The target is an NAD(P)H dehydrogenase from Pseudomonadota, and the chain modelled here, which may be one domain of it, reads: MSKVLILYAHPAAELSRTNRLMLEAAARLPEVTVHDLYEHYPDFHIDVEHEQQLLSQAELVVMQHPIHWYSMPALQKEWLDRVLARGWAFGHDGHALEGKRFWLVASTGGETASYQATGRHGHPFADFLPPYQQTARLCGMQWVEPLILHGAHHVPPVEFQRHVERYLEGLQA

The binder is a nanobody, a single antibody domain whose three variable loops (CDR1, CDR2 and CDR3) usually do most of the recognition. The starting design reads: DVQLQESGGGLVQAGGSLRLSCAASGSALSLYYVGWWRQAPGKEREFVARIDLLGEIALADSVKGRFTISIDSAENTLALQMNRLKPEDTAVYYCFALDNKIYWGQGTQVTVSS

Computed backbone of the complex, before any changes:
């Protein structure tokens, strides 16, 4: 089984039952490390060397967070800005992430229907993915098809169970 | 989509040189993150060298100072110049191109004898 690092970034983690259940299931898998960014860095003072050591050990890097303002929560962005350093993750001689897989696992409050030209958000959700895709590409990582849970506050139990099955399958791929 | 074909592999004595070439068709290599990986028998693939989207080069520590990577945009080819070859460099060498997908060539065998 591949070594997996889950970068979990939820500002109000105690309020997200769906993500908590997913992380509990993931933690039972061998070779999976769950790294809760808001728990470890509530003051946004990121230990870059420590984070780079975690990344170096991983074969699959998972970014798991709610979508905030059509993107990632603030601490996840701070983490990217600090940890993915020129000369380490990208640029001249920066190949630490080369060949690793990158997987976005995200949730939205809005339902699937709200993410289309005629919906509340005016765009298919895929139109918000290019910043993630280009980040992975610049670092030499392979883009994995994202796993998105739309309408996370109101998901029926059967649909949520199917989502968890896809999540666990993706972690073990 | 881009299609990749490697050439230039062969048998060479330790201390010798080889130049691998990767011909691309279907799209310009300059639009891709490109490079080389290698796989020795019974081992996992390992990174060798790449040119990123900004034209910046990285080489694995084991090949720094001995290997050089370049793109010839006019020929649409990626080259790997390998100097001072060692028996440890024996492997199948694969070129790759990366966008949202990764594209691989078929591989070319390099064998370095002592």

Residues are numbered sequentially along each chain. The structures and the binding outcomes below are all computed predictions, not measurements.

The starting design sits on a patch formed by two target loops, Arg86 to Gly99 and Gly140 to Trp143, and a helical stretch from Gln133 to Leu138. CDR2 does much of the work. Its Arg50 side chain hydrogen-bonds to the backbone of the target's Gly91 and Gly94, Glu56 forms a salt bridge with the target's Arg86, and the backbones of Ile57 and Leu59 hydrogen-bond to the target's His92, Asp93 and His95. Nearby, framework Lys64 pairs with the target's Asp93. In CDR1, Tyr33 hydrogen-bonds to the target's Glu98, while Leu31 and CDR3's Leu98 each use their backbone to reach the target's Arg137. This design is the parent sequence at the outset, and a mutant replaces it only by ranking better.

The first mutant carries p.Asp99Arg and p.Lys101Val, both in CDR3. It ranks far worse, so the parent sequence stands. Asp99 makes only slight contact with the target's Arg137; Arg99 lies against that same residue, and the backbone hydrogen bond from Leu98 to Arg137 disappears. Two positive charges close together probably repel. Position 101 has no steady target contact before or after, so the contacts say nothing about the valine's share.

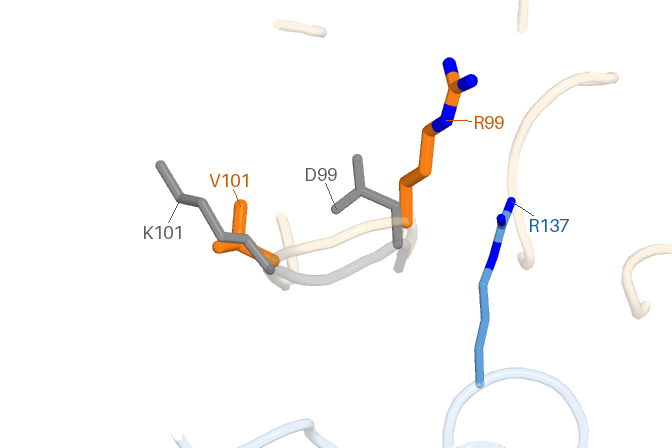
Close-up of p.Asp99Arg and p.Lys101Val near the target's Arg137, with the old side chains gray, the new ones orange and the target blue. Throughout, dashed lines are the polar contacts of just the one model drawn; the description keeps to bonds found in a majority of the models.

The next mutant pairs p.Tyr33Arg in CDR1 with p.Asp99Arg in CDR3. Predicted affinity falls, and neither mutation is kept. Arg33 swaps tyrosine's hydrogen bond to the target's Glu98 for a salt bridge and also reaches the backbone of Arg137 and Leu138, which looks favorable on paper. Arg99, however, again sits beside the target's Arg137, and that clash of like charges may outweigh the gain. The pair cannot be separated here.

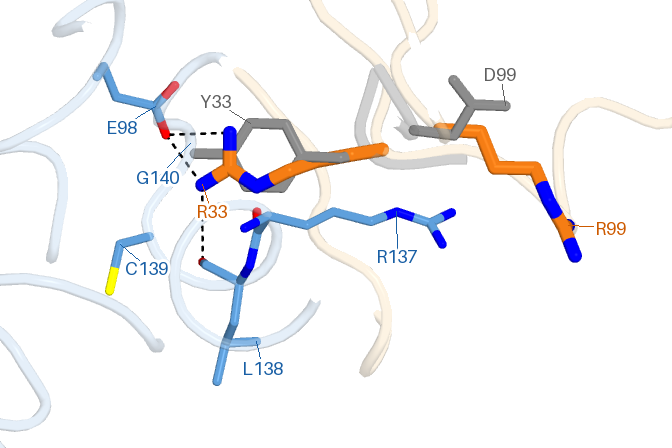
Close-up of p.Tyr33Arg and p.Asp99Arg, with the target's Glu98, Arg137, Leu138, Cys139 and Gly140.

With p.Asp52Thr in CDR2 and p.Asn100Asp in CDR3, the mutant ranks worse than the parent sequence, which is retained. Asp52 has a marginal contact with the target's Gly91 that Thr52 lacks, and neighboring Leu54 no longer touches the target's Leu138. Residue 100 stays at the fringe of the target's Gln133 and Trp143 in either form. These are small changes, and they do not clearly explain the loss.

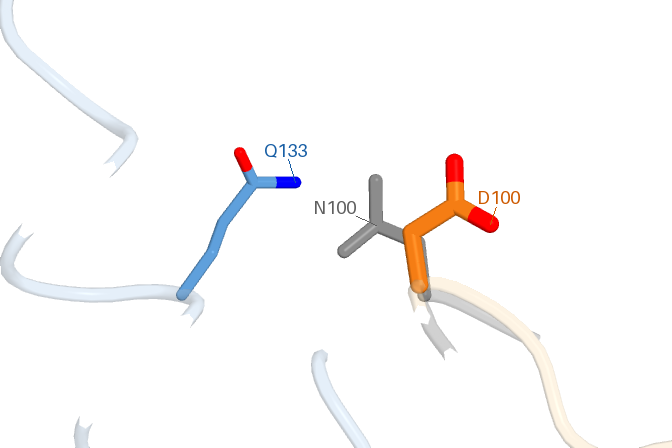
Close-up of p.Asn100Asp beside the target's Gln133.

A mutant with p.Asp99Arg and p.Ile102Met, both in CDR3, also shows a predicted loss, so the parent sequence is unchanged. Arg99 once more meets the target's Arg137, and the backbone bond from Leu98 to that residue is lost, consistent with charge repulsion. Met102 gives up the faint contact that Ile102 had with the target's Gln142, though its separate effect is unknown.

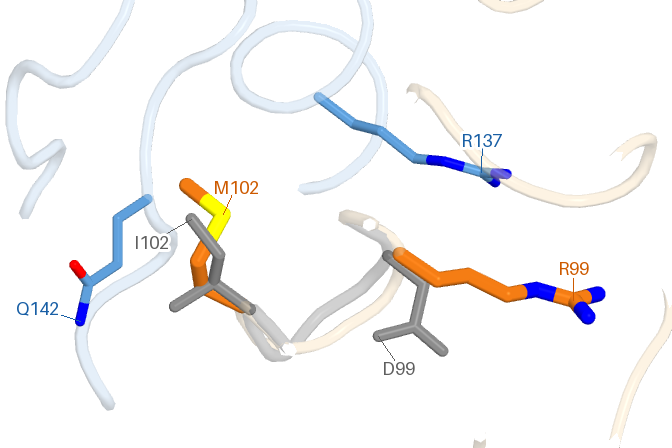
Close-up of p.Asp99Arg and p.Ile102Met, with the target's Arg137 and Gln142.

Now consider p.Leu31Trp in CDR1 together with p.Arg50Gln in CDR2. The modelled interface deteriorates badly, and both mutations are dropped. In the parent sequence, Leu31 holds the target's Arg137 through its backbone, and Arg50 reaches the backbone of Gly91 and Gly94. The mutant's placement on the target is too uncertain for its new contacts to be read. Glutamine is shorter than arginine and uncharged, so it may not replace Arg50's reach, but the tryptophan could equally be at fault.

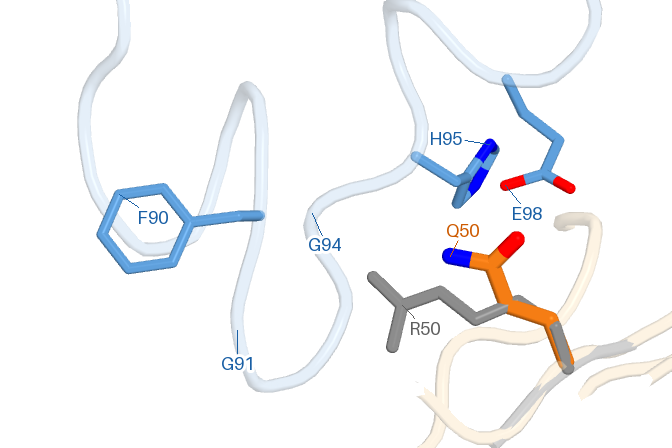
Close-up of p.Arg50Gln laid onto the earlier design's pose, with the target's Phe90, Gly91, Gly94, His95 and Glu98.

The combination of p.Asp52Thr in CDR2 and p.Ile102Met in CDR3 ranks worse, and the parent sequence carries on. Here Met102 does lie against the target's Gln142, a closer contact than isoleucine's. Against that, Thr52 loses the slight touch on Gly91, and Leu54 again comes away from Leu138. The added methionine contact evidently does not rescue the pair, and the contacts alone do not settle why.

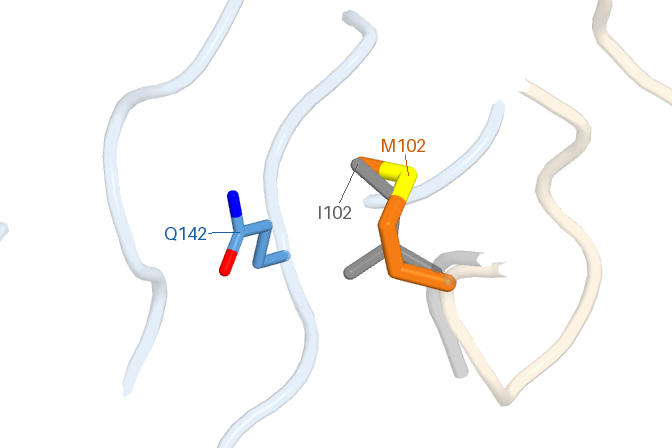
Close-up of p.Ile102Met beside the target's Gln142.

In another mutant, p.Leu59His in CDR2 accompanies p.Phe96Tyr in CDR3. Predicted affinity is essentially unchanged, so neither is adopted. Residue 59 bonds to the target's His95 through its backbone, and histidine keeps that bond, as one would expect when the side chain is not involved. Tyr96 gains a hydrogen bond to the target's Glu98 where Phe96 had only a glancing contact, yet no net benefit appears.

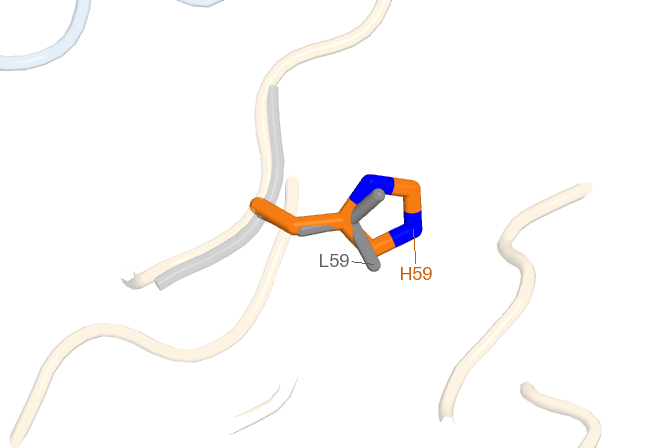
Close-up of p.Leu59His, with no target residue near enough to be drawn.

Next come p.Tyr33Arg in CDR1 and p.Leu53Trp in CDR2. This mutant ranks better and becomes the new parent sequence, carrying Arg33 and Trp53. Arg33 forms a salt bridge with the target's Glu98 and bonds to the backbone of Arg137 and Leu138. Trp53 covers both Arg137 and Leu138, where Leu53 met only Arg137. Opposite charge at 33 and a larger aromatic surface at 53 probably both suit this patch, though their shares are not separated. The gain comes despite the loss of Leu98's backbone bond to Arg137, and Asn100 picks up a backbone-to-backbone bond with the target's Trp143.

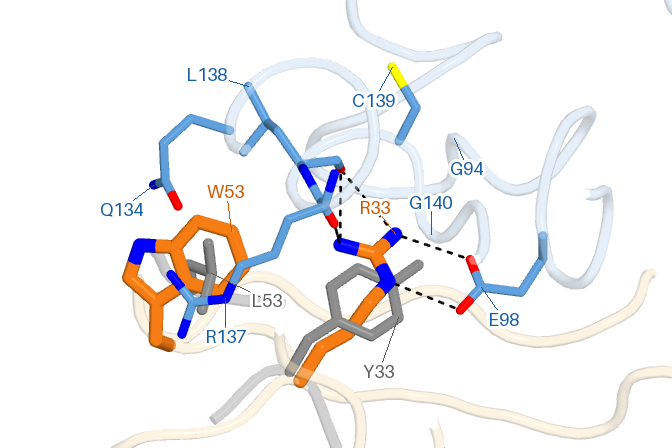
Close-up of p.Tyr33Arg and p.Leu53Trp, with the target's Glu98, Arg137, Leu138 and Gly140 among the residues drawn.

On this new parent, p.Ala58Asn in CDR2 is combined with p.Asn100Phe in CDR3. The mutant ranks far worse and is set aside. Ala58 is a small residue lying against the target's Asp93 and His95, and Asn100 lies against Trp143. The mutant's position on the target cannot be modelled reliably, so no new contacts can be compared. Both replacements are bulkier, and crowding is a plausible cause at either site.

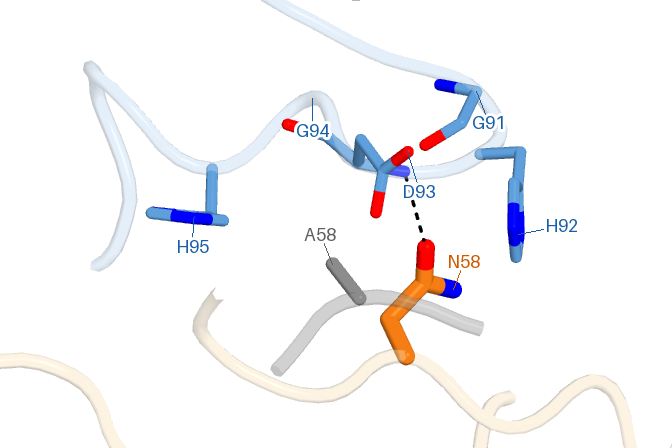
Close-up of p.Ala58Asn, with the target's Gly91, His92, Asp93, Gly94 and His95.

The mutant with p.Arg33His in CDR1 and p.Asp99Glu in CDR3 has a predicted gain, so His33 and Glu99 join Trp53 in the parent sequence. The contacts do not obviously foretell this. His33 keeps a hydrogen bond to the target's Glu98 but gives up arginine's salt bridge and its bonds to the backbone of Arg137 and Leu138. Glu99, like Asp99, only grazes Arg137, though it preserves a negative charge near that positive residue. Which mutation helps remains open.

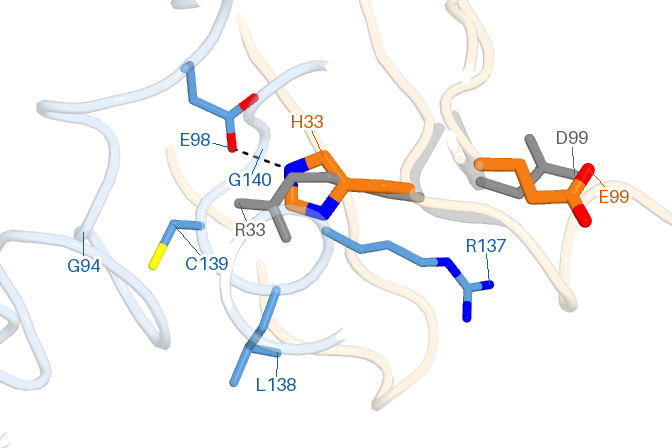
Close-up of p.Arg33His and p.Asp99Glu, with the target's Glu98, Arg137, Leu138 and Gly140 among the residues drawn.

Two mutations, p.His33Tyr in CDR1 and p.Trp53Leu in CDR2, return the starting residues to their positions. Predicted affinity falls sharply, and the parent sequence keeps His33 and Trp53. Tyr33 makes the same listed contacts with Glu98 and Gly140 as histidine does. Leu53, by contrast, reaches Arg137 but no longer Leu138, so the lost aromatic surface is a likely contributor. Leu98 even regains its backbone bond to Arg137, without rescuing the mutant.

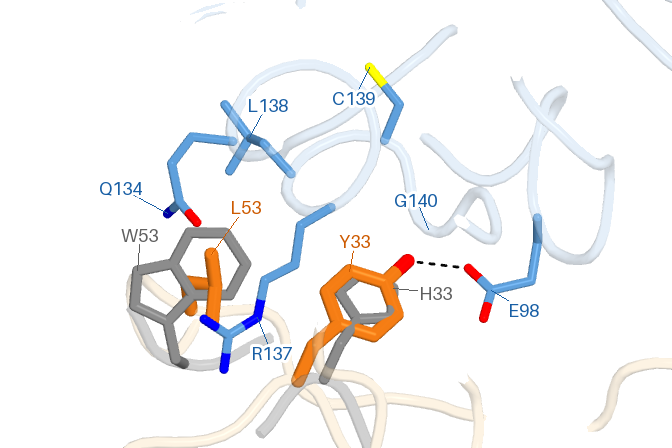
Close-up of p.His33Tyr and p.Trp53Leu, with the target's Glu98, Gln134, Arg137, Leu138, Cys139 and Gly140.

For p.Tyr32Arg in CDR1 with p.Leu98Phe in CDR3, the modelled interface again deteriorates greatly, and neither mutation is carried forward. Residue 32 has no steady target contact in either form. Phe98 adds the target's Met141 to the contacts Leu98 already had with Gly140 and Gln142, but Asn100 loses its hold on Trp143. The larger ring may displace the neighboring part of CDR3, although Arg32 could also play a part.

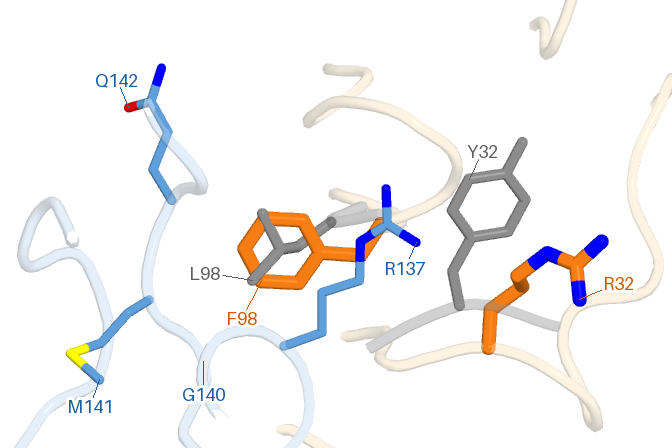
Close-up of p.Leu98Phe and p.Tyr32Arg, with the target's Arg137, Gly140, Met141 and Gln142.

When p.His33Tyr in CDR1 is joined by p.Ile102Leu in CDR3, the mutant ranks worse, and the parent sequence holds. Tyr33 keeps the hydrogen bond to the target's Glu98 and adds contact with Leu138, while Leu102 still lies against Gln142. Arg50, however, loses its contact with Glu98. Most listed contacts are kept or gained, so they do not account for the drop.

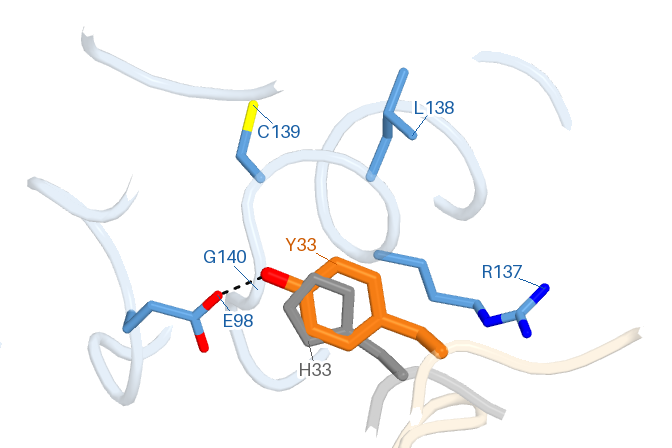
Close-up of p.His33Tyr, with the target's Glu98, Arg137, Leu138, Cys139 and Gly140.

A further mutant brings p.His33Arg in CDR1 and p.Asn100Asp in CDR3. It ranks level with the parent sequence, which therefore stays. Arg33 restores the salt bridge with Glu98 and the bonds to the backbone of Arg137 and Leu138. Asp100 keeps the backbone bond to Trp143 and adds a hydrogen bond to Gln133 and a salt bridge with Arg137. The charges are well matched, yet these extra polar contacts bring no predicted advantage, perhaps because stripping water from charged groups offsets them.

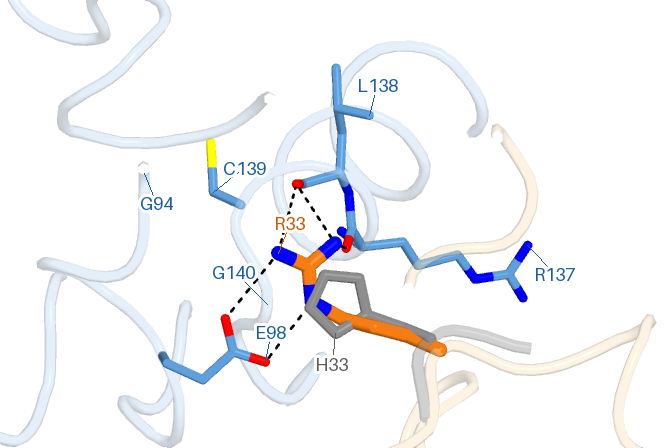
Close-up of p.His33Arg, with the target's Gly94, Glu98, Arg137, Leu138, Cys139 and Gly140.

Within CDR3, p.Asn100Asp is also paired with p.Ile102Met. There is no meaningful change in predicted affinity, and the parent sequence is retained. Asp100 makes the same new contacts with Gln133 and Arg137, and Met102 adds a backbone hydrogen bond to Gln142 while still lying against it. As before, more listed contacts do not mean a better rank.

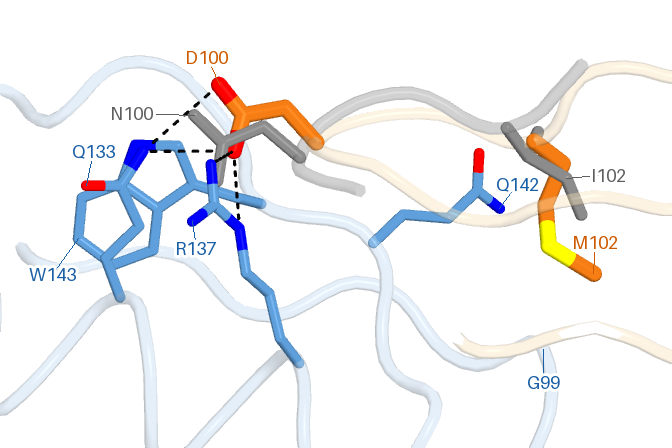
Close-up of p.Asn100Asp and p.Ile102Met, with the target's Gly99, Gln133, Arg137, Gln142 and Trp143.

The best design overall is therefore the parent sequence with His33, Trp53 and Glu99, which ranks far better than the starting design by prediction: DVQLQESGGGLVQAGGSLRLSCAASGSALSLYHVGWWRQAPGKEREFVARIDWLGEIALADSVKGRFTISIDSAENTLALQMNRLKPEDTAVYYCFALENKIYWGQGTQVTVSS

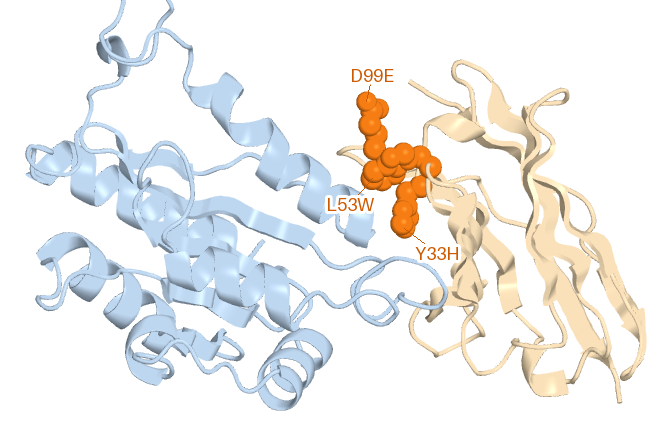
The whole final complex, with the target pale blue, the binder pale orange and the side chains that differ from the start shown as orange spheres.

What does this target want from a binder? The predictions favor a broad, aromatic residue at 53, over the target's Arg137 and Leu138: tryptophan arrives with a gain, and reverting it accompanies a large loss, though a second mutation is present each time. Position 33 should engage the target's Glu98. Histidine or arginine seems to serve there, while tyrosine makes similar contacts but ranks lower in both later pairings. Near Arg137, position 99 is best kept acidic, since arginine there accompanies a loss in all three of its mutants.

In CDR2, it is prudent to keep Arg50, which in the final model also forms a salt bridge with Glu98, and small Ala58; their replacements fare badly, but only in pairs. Glu56 and Lys64, untested, supply charges that match the target's Arg86 and Asp93. In CDR3, Asn100 tolerates aspartate in the later parent without benefit, and bulky phenylalanine at 98 or 100 is best avoided, again with the caution that each was tried alongside another mutation. Above all, match charge and fill surface, but do not expect every added contact to raise predicted affinity.